The target is GldH, a gliding motility lipoprotein from Flavobacteriales. Its site is a stretch of beta strands and neighbouring loops, with a mix of charged and nonpolar side chains.

Target sequence: MVQKNIENSLFLILLACALTLTSCDRSRVFESYREVGSAGWHMDSVMTFHWEPSGEHFRYDGFMALRVNAEYSYQNLYVFVDQKYPNGEGRRDTVNYRLAAPSGALLGKGAGAVKEFRLPIFIGGELPGDGEYSISLTHGMRDTQLVGIEDVGFRLALTSGDS

The starting design is an 82-residue minibinder: MLKEVDFGRIKLYLLEEEGEKFVIISFKDEDENNYTIIVIPLEELKKHPDEQIKELKKYAKSEEMKKKFKLLVKELKKIVSQ

Computed backbone of the complex, before any changes:
Amino acid sequence: MVQKNIENSLFLILLACALTLTSCDRSRVFESYREVGSAGWHMDSVMTFHWEPSGEHFRYDGFMALRVNAEYSYQNLYVFVDQKYPNGEGRRDTVNYRLAAPSGALLGKGAGAVKEFRLPIFIGGELPGDGEYSISLTHGMRDTQLVGIEDVGFRLALTSGDS
Amino acid sequence: MLKEVDFGRIKLYLLEEEGEKFVIISFKDEDENNYTIIVIPLEELKKHPDEQIKELKKYAKSEEMKKKFKLLVKELKKIVSQ
């Protein structure tokens, strides 16, 4: 009885810890990064990510994830965002993200020289059907090699308020 | 949290996600599949409102969009004052 109650309590504590860890991660559905080489992000280099939603009744938030270092010389980043749906239709957006203050200071998160950004692409989207989706990210700056971008990624999460 | 204000070919979104707040402005091109989207951290907009708003004017190309742009500016100034 006493041994069983202690073991049940420990199990419940471990289960609660596991649930809190799962709860902390439950909004994230997908996250992946592509390393950019030391030469920079080439204008013809397309960063493509494939994903499949689960549950048609959920709404999703999509983010471009960036790691940017102090060599980045612009205040903004133009990105061509190409989304492709399972039915073969798609959408192309040109997005201008503000990455730095007028002073040149990067706005992202992090204590060091490398700043992390989570930049919205779509918010609260109900997706048009089951199957594989893809998103392709290409920089729209005039540089052939865009220096200062260390990683380009895509993060998909459940929209806040979905449980 | 997402709030949308619709001016037709110009749409304004105020997004709060994971403690970060963004102002998002969508300009719909005459081609149905082409959008220009501007994403500004709300704090950066508040620090430099006149400069940031002035830079948006170049995306309102048609006379109809210029009229809608005036409505956008009024709404942005309201957001900045909050």
């Amino acid at each position: 009885m006493v041994q069983k109650n202690i073991e049940n309590s420990l199990f419940l504590i471990l289960l609660a810890c596991a649930l809190t860890l799962t709860s902390c991660d439950r909004s994230r559905v997908f996250e992946s990064y592509r390393e950019v080489g030391s030469a920079g992000w080439h204008m013809d280099s397309v960063m493509t990510f494939h994903w499949e939603p689960s549950g048609e009744h959920f709404r999703y938030d999509g983010f471009m994830a960036l790691r940017v270092n102090a060599e980045y010389s612009y205040q903004n980043l133009y990105v061509f965002v190409d989304q492709k749906y399972p039915n073969g239709e798609g959408r192309r957006d040109t997005v201008n993200y503000r990455l730095a203050a007028p002073s040149g200071a990067l706005l992202g998160k992090g204590a060091g020289a490398v700043k992390e950004f989570r930049l919205p692409i779509f918010i609260g989207g109900e997706l048009p059907g089951d199957g594989e989706y893809s998103i392709s990210l290409t920089h729209g700056m005039r540089d052939t090699q865009l220096v200062g971008i260390e990683d380009v990624g895509f993060r998909l999460a459940l929209t806040s308020g979905d449980s | 949290m997402l709030k949308e204000v619709d001016f037709g070919r110009i749409k304004l979104y105020l997004l709060e996600e994971e403690g970060e707040k963004f102002v998002i402005i969508s300009f719909k091109d005459e081609d149905e599949n082409n959008y220009t989207i501007i994403v500004i951290p709300l704090e950066e907009l508040k620090k430099h409102p006149d400069e940031q708003i002035k830079e948006l004017k170049k995306y309102a190309k048609s006379e109809e969009m210029k009229k809608k742009f005036k409505l956008l500016v009024k709404e942005l100034k309201k957001i900045v004052s909050q």

All structures and binding effects here are computed, with no experimental measurements behind them. Each candidate is made from, and compared with, the template, meaning the best design so far.

Problem: Binder Val39, in the fourth strand, makes backbone hydrogen bonds with target Asn96 and Arg98 and rests against Tyr97 and Pro120. Binder Asn33, in a loop, grazes target Arg92. What happens with Val39 to Asp plus Asn33 to Gln?

Solution: Predicted binding is weaker. The binder shifts, Asp39 keeps only target Pro120, and Gln33 has no lasting partner. A charge in nonpolar surroundings probably disturbs the strand pairing, though neither substitution is tested alone.

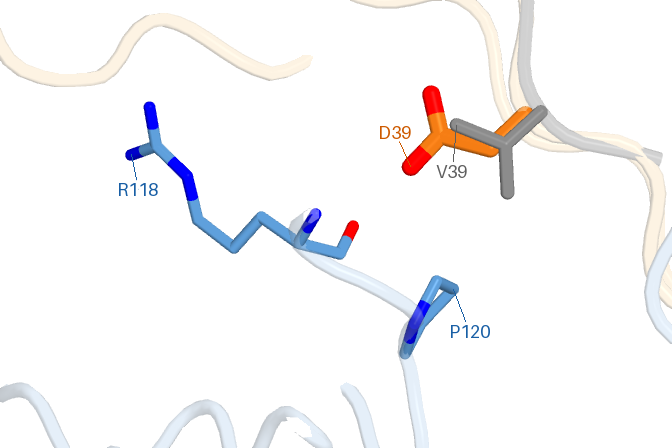
Val39 to Asp near target Arg118 and Pro120, with the old binder overlaid on the new pose (old side chain gray, new orange, target residues blue). Each close-up shows one of several predicted models, with close polar atoms joined by dashes; the text follows the consensus of the predictions, so the two can differ.

Problem: Binder Tyr35, on the same strand, lies against target Arg91 and pairs its backbone with Thr94. How does Tyr35 to Arg fare?

Solution: Computed binding stays about level, and the template stands. Arg35 brings a like charge close to target Arg91 but preserves the backbone pairing, which may matter more.

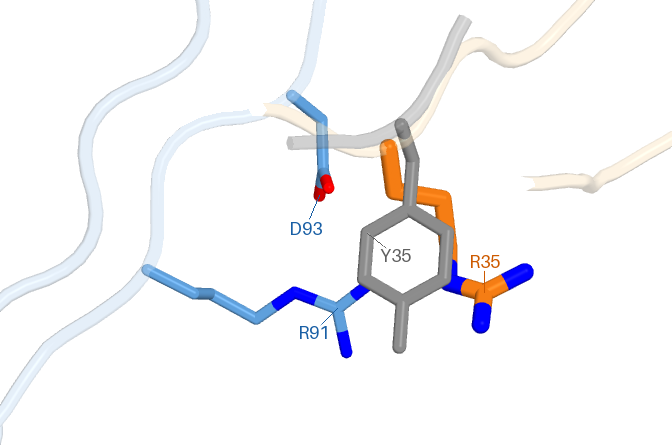
Tyr35 to Arg, beside target Arg91 and Asp93.

Problem: Binder loop residue Glu18 forms salt bridges with target Arg118 and Arg155. What does the shortening Glu18 to Asp do?

Solution: The prediction hardly moves, so Glu stays. Asp18 turns to target Lys109 for a salt bridge and a backbone hydrogen bond, apparently an even trade among positive partners.

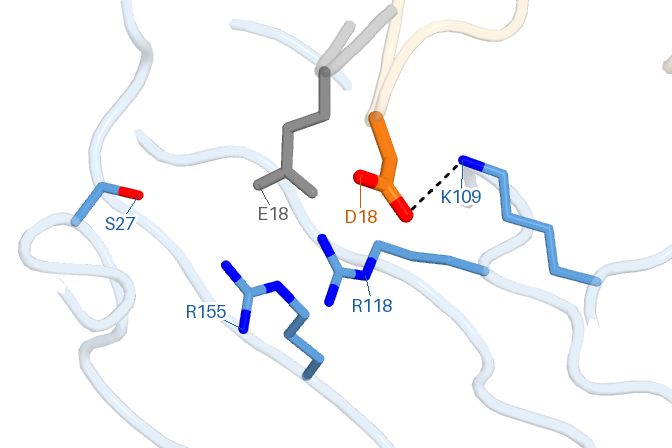
Glu18 to Asp, with target Lys109, Arg118 and Arg155.

Problem: Binder Leu2, in the first strand, has no regular contact with the target. Does Leu2 to Trp make a difference?

Solution: The modelled interaction is much the same, and Leu remains. The large ring only brushes target Ile123, probably too lightly to count.

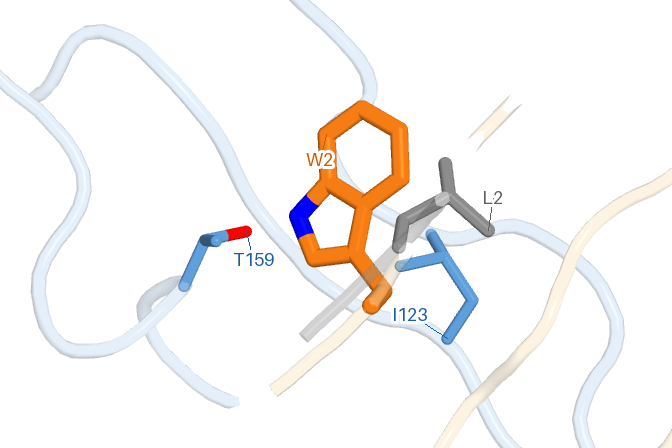
Leu2 to Trp, near target Ile123 and Thr159.

Problem: Binder Glu44, in the first helix, leans on target loop residues Ala101 and Leu107. What follows from Glu44 to Ile?

Solution: This candidate comes out far behind in the prediction. The binder can no longer be placed reliably, so there are no contacts to explain why. Nonpolar neighbours evidently do not guarantee that a nonpolar replacement will suit.

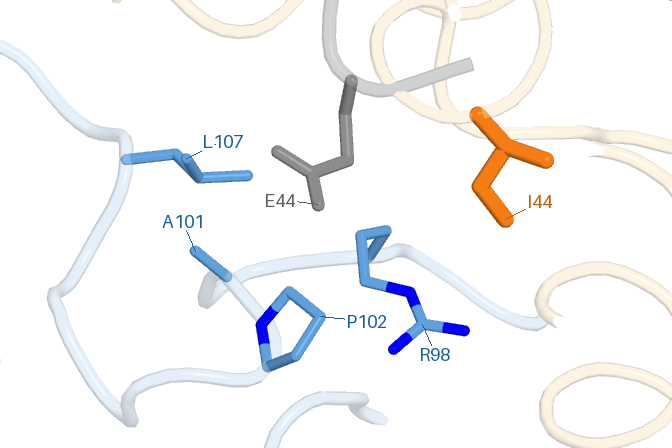
Glu44 to Ile, overlaid on the earlier pose near target Arg98, Ala101, Pro102 and Leu107.

Problem: Binder Lys58, in the second helix, makes no persistent target contact. What about Lys58 to Arg?

Solution: Predicted binding is essentially unchanged, and the substitution is dropped. Arg58 keeps the positive charge and likewise finds no partner.

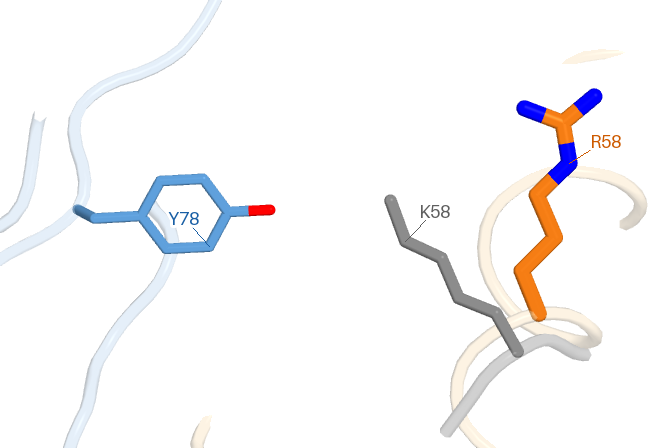
Lys58 to Arg, with target Tyr78.

Problem: Binder Pro41, in the fourth strand, sits against target Arg98, which binder Gln52 in the second helix just reaches. How do Pro41 to Glu and Gln52 to Lys perform together?

Solution: The pair roughly ties with the template in the prediction and is not kept. Neither new residue holds a target contact. The binder shifts, its Glu17 leaving target Phe63 and gaining a salt bridge to Arg155, among other exchanges that may cancel out.

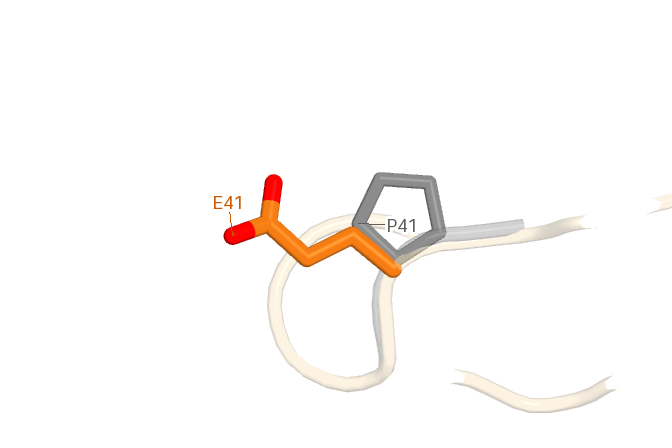
Pro41 to Glu, with the old binder overlaid on the new pose and no target residue near enough to draw.

Problem: Binder Pro41 therefore still touches target Arg98. What does Pro41 to Trp bring?

Solution: Computed binding shows little change, so Pro stays. Trp41 meets target Leu107, Phe117 and Leu119, a chemically sensible match, and the contacts do not explain why it yields no gain.

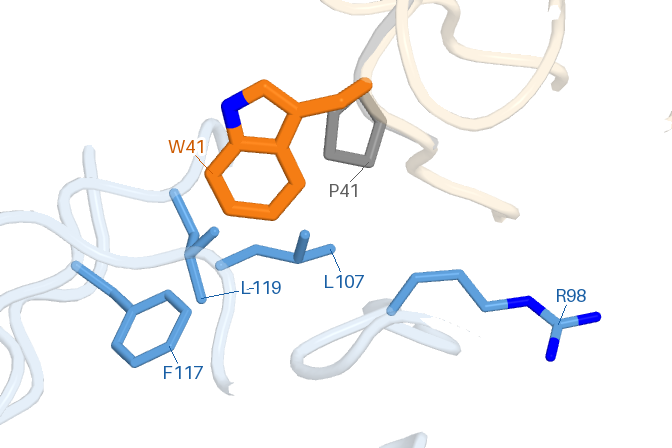
Pro41 to Trp, among target Arg98, Leu107, Phe117 and Leu119.

Problem: Binder Ile37, midway along the fourth strand, touches target Asp93 and Val95 and pairs its backbone with Thr94 and Asn96. What is the effect of Ile37 to Asn?

Solution: The modelled interaction gets weaker. Asn37 retains the pairing and target Val95 but loses Asp93, while binder Tyr35 parts from target Arg91. A polar amide probably covers this surface less well than a hydrocarbon side chain.

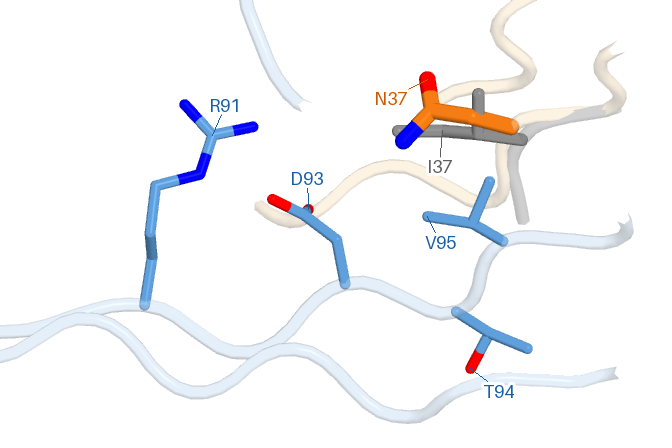
Ile37 to Asn, opposite target Arg91, Asp93, Thr94 and Val95.

Problem: Binder Leu15, in the second strand, contacts target Pro120 and Ile123. Where does Leu15 to Met lead?

Solution: Predicted binding is stronger, and this becomes the template. Met15 keeps those partners and adds target Phe63, likely because its longer, flexible chain reaches further across the nonpolar patch. Binder Met1 also gains target Ile123, and binder Phe22 gains target Leu119.

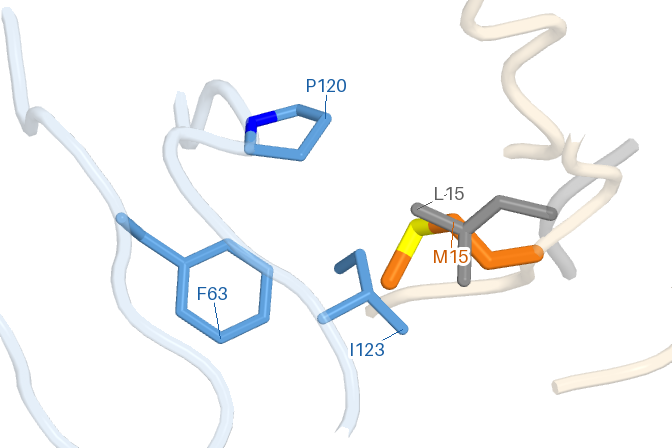
Leu15 to Met, with target Phe63, Pro120 and Ile123.

Problem: In this template, binder Tyr35 lies against target Arg91 and Asp93 and pairs with Thr94. How does Tyr35 to Glu compare?

Solution: Computed binding goes down sharply. Glu35 forms a salt bridge with target Arg91, but sits near the negative Asp93 and loses the backbone pairing. Since Arg here tolerated a like charge while staying paired, the lost pairing is a plausible cause.

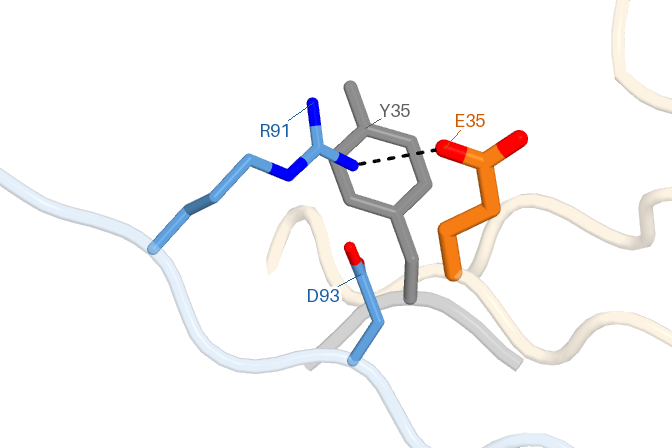
Tyr35 to Glu, beside target Arg91 and Asp93.

Problem: Binder Gln52 only skims target Arg98 from the second helix. What comes of Gln52 to Asn?

Solution: It comes out ahead in the prediction and joins Met15 in the template. Asn52 hydrogen-bonds to target Arg98, while binder Ile38 and Ile40 settle against target Asn96 and Arg98, respectively. The shorter amide may allow a closer fit.

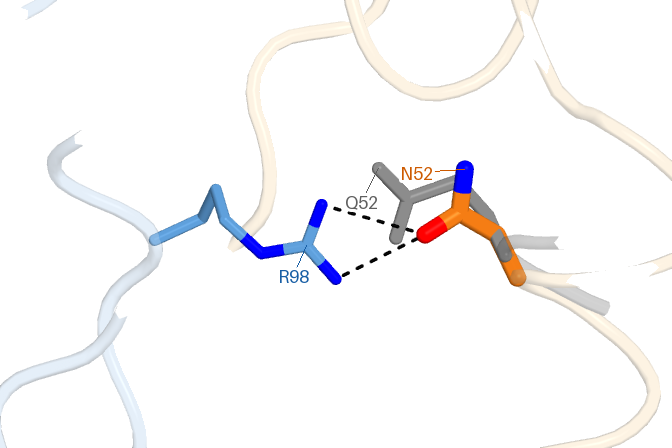
Gln52 to Asn, next to target Arg98.

Problem: Binder Ile37 still covers target Asp93 and Val95 from the paired strand. What does Ile37 to Leu do?

Solution: The modelled interaction holds about steady, and Ile is retained. Leu37 reproduces those contacts and the pairing, although binder Ile38 loses target Asn96. Similar size and nonpolar character seem sufficient here.

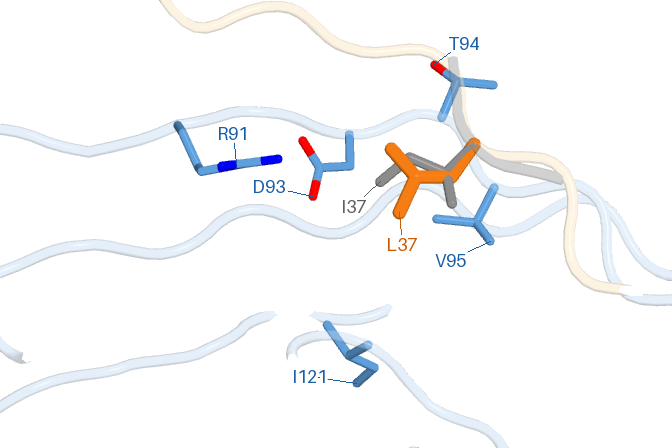
Ile37 to Leu, with target Asp93, Thr94, Val95 and Ile121.

Problem: Binder Ile24, in the third strand, touches target Pro120, while binder Ile37 lies over target Asp93 and Val95. What if Ile24 to Val accompanies Ile37 to Tyr?

Solution: The result is weaker predicted binding. Val24 adds target Ile123. Tyr37 moves along to pair with target Asn96 and Arg98, contacting Val95, Tyr97, Pro120 and Ile121, and binder Met15 loses target Phe63. The bulky ring may force a poorer fit, but the two substitutions cannot be judged separately.

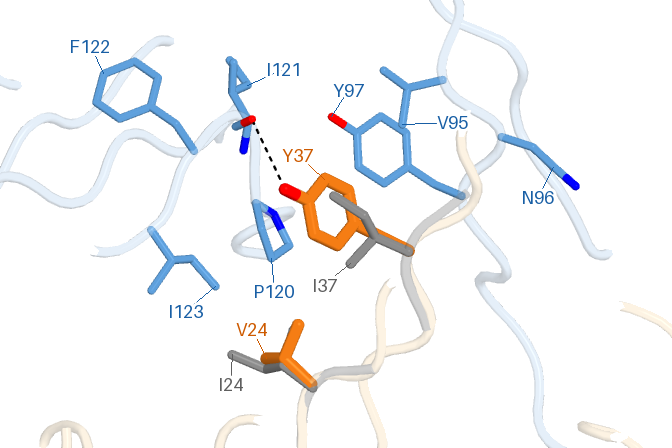
Ile37 to Tyr and Ile24 to Val near target Val95, Tyr97, Pro120, Ile121 and Ile123, with the old binder overlaid on the new pose.

Problem: Binder Asn34, in the fourth strand, lightly touches target Arg92, and binder Pro49, in the second helix, has no stable target contact. How do Asn34 to Ser and Pro49 to Leu turn out?

Solution: Computed binding goes up, and both enter the template. Ser34 merely grazes target Thr94, and Leu49 has no lasting partner. The binder repositions, with its Met1, Tyr13 and Glu20 gaining interactions with target Ser160, Ile123 and Lys109, respectively, while its Met15 leaves target Phe63. The benefit looks indirect and cannot be assigned to either substitution.

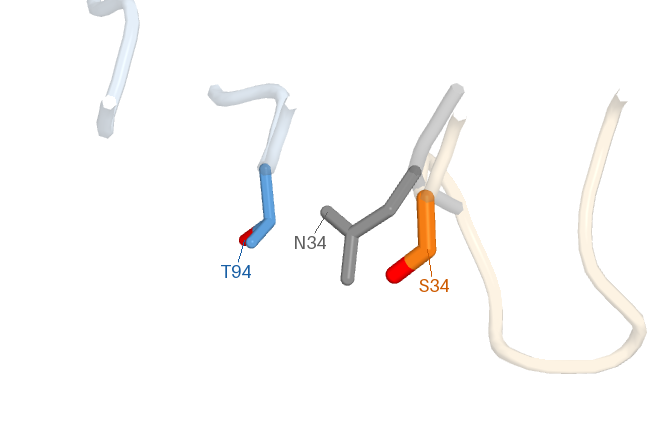
Asn34 to Ser near target Thr94, with the old binder overlaid on the new pose.

The best design carries Leu15 to Met, Asn34 to Ser, Pro49 to Leu and Gln52 to Asn. It comes out far ahead of the start in the prediction, with a confidently modelled interface.

Final sequence: MLKEVDFGRIKLYLMEEEGEKFVIISFKDEDENSYTIIVIPLEELKKHLDENIKELKKYAKSEEMKKKFKLLVKELKKIVSQ

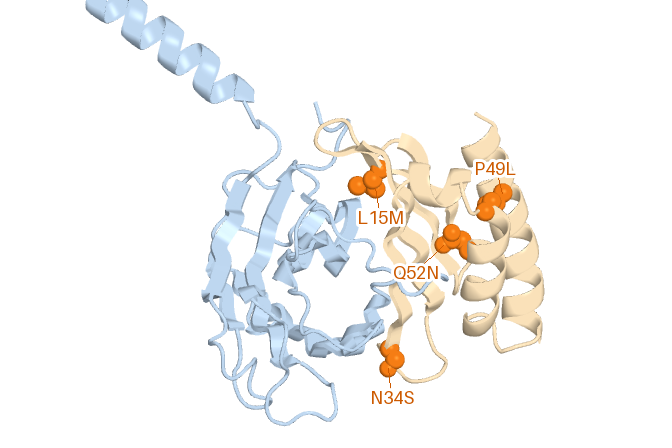
The final complex, with the target pale blue, the binder pale orange and side chains that differ from the start as orange spheres.

The predictions favor a binder that pairs a strand with target Thr94, Asn96 and Arg98. Binder Asn33, Tyr35 and Ile37 now supply that backbone, a two-residue slide from the start. Before the slide, position 37 does best with Ile or Leu, and position 35 accepts Tyr or Arg. Alongside, the target's Pro120 and Ile123 suit largely nonpolar cover from binder Tyr13, Met15, Ile24 and Val39, with Met preferred to Leu at 15.

Around this core, acidic binder residues Glu17, Glu18 and Glu20 meet the target's Lys109 and Arg118, and binder Glu55 meets target Arg98. Binder Pro41 and Glu44 rest on target Leu107. Asn is favored over Gln at binder position 52, although it ends up against target Pro102 instead of Arg98.

The predictions argue against Glu at binder position 35, Asn at 37 and Ile at 44. Asp at 39 and Tyr at 37 are also suspect, though each appears only with a second substitution.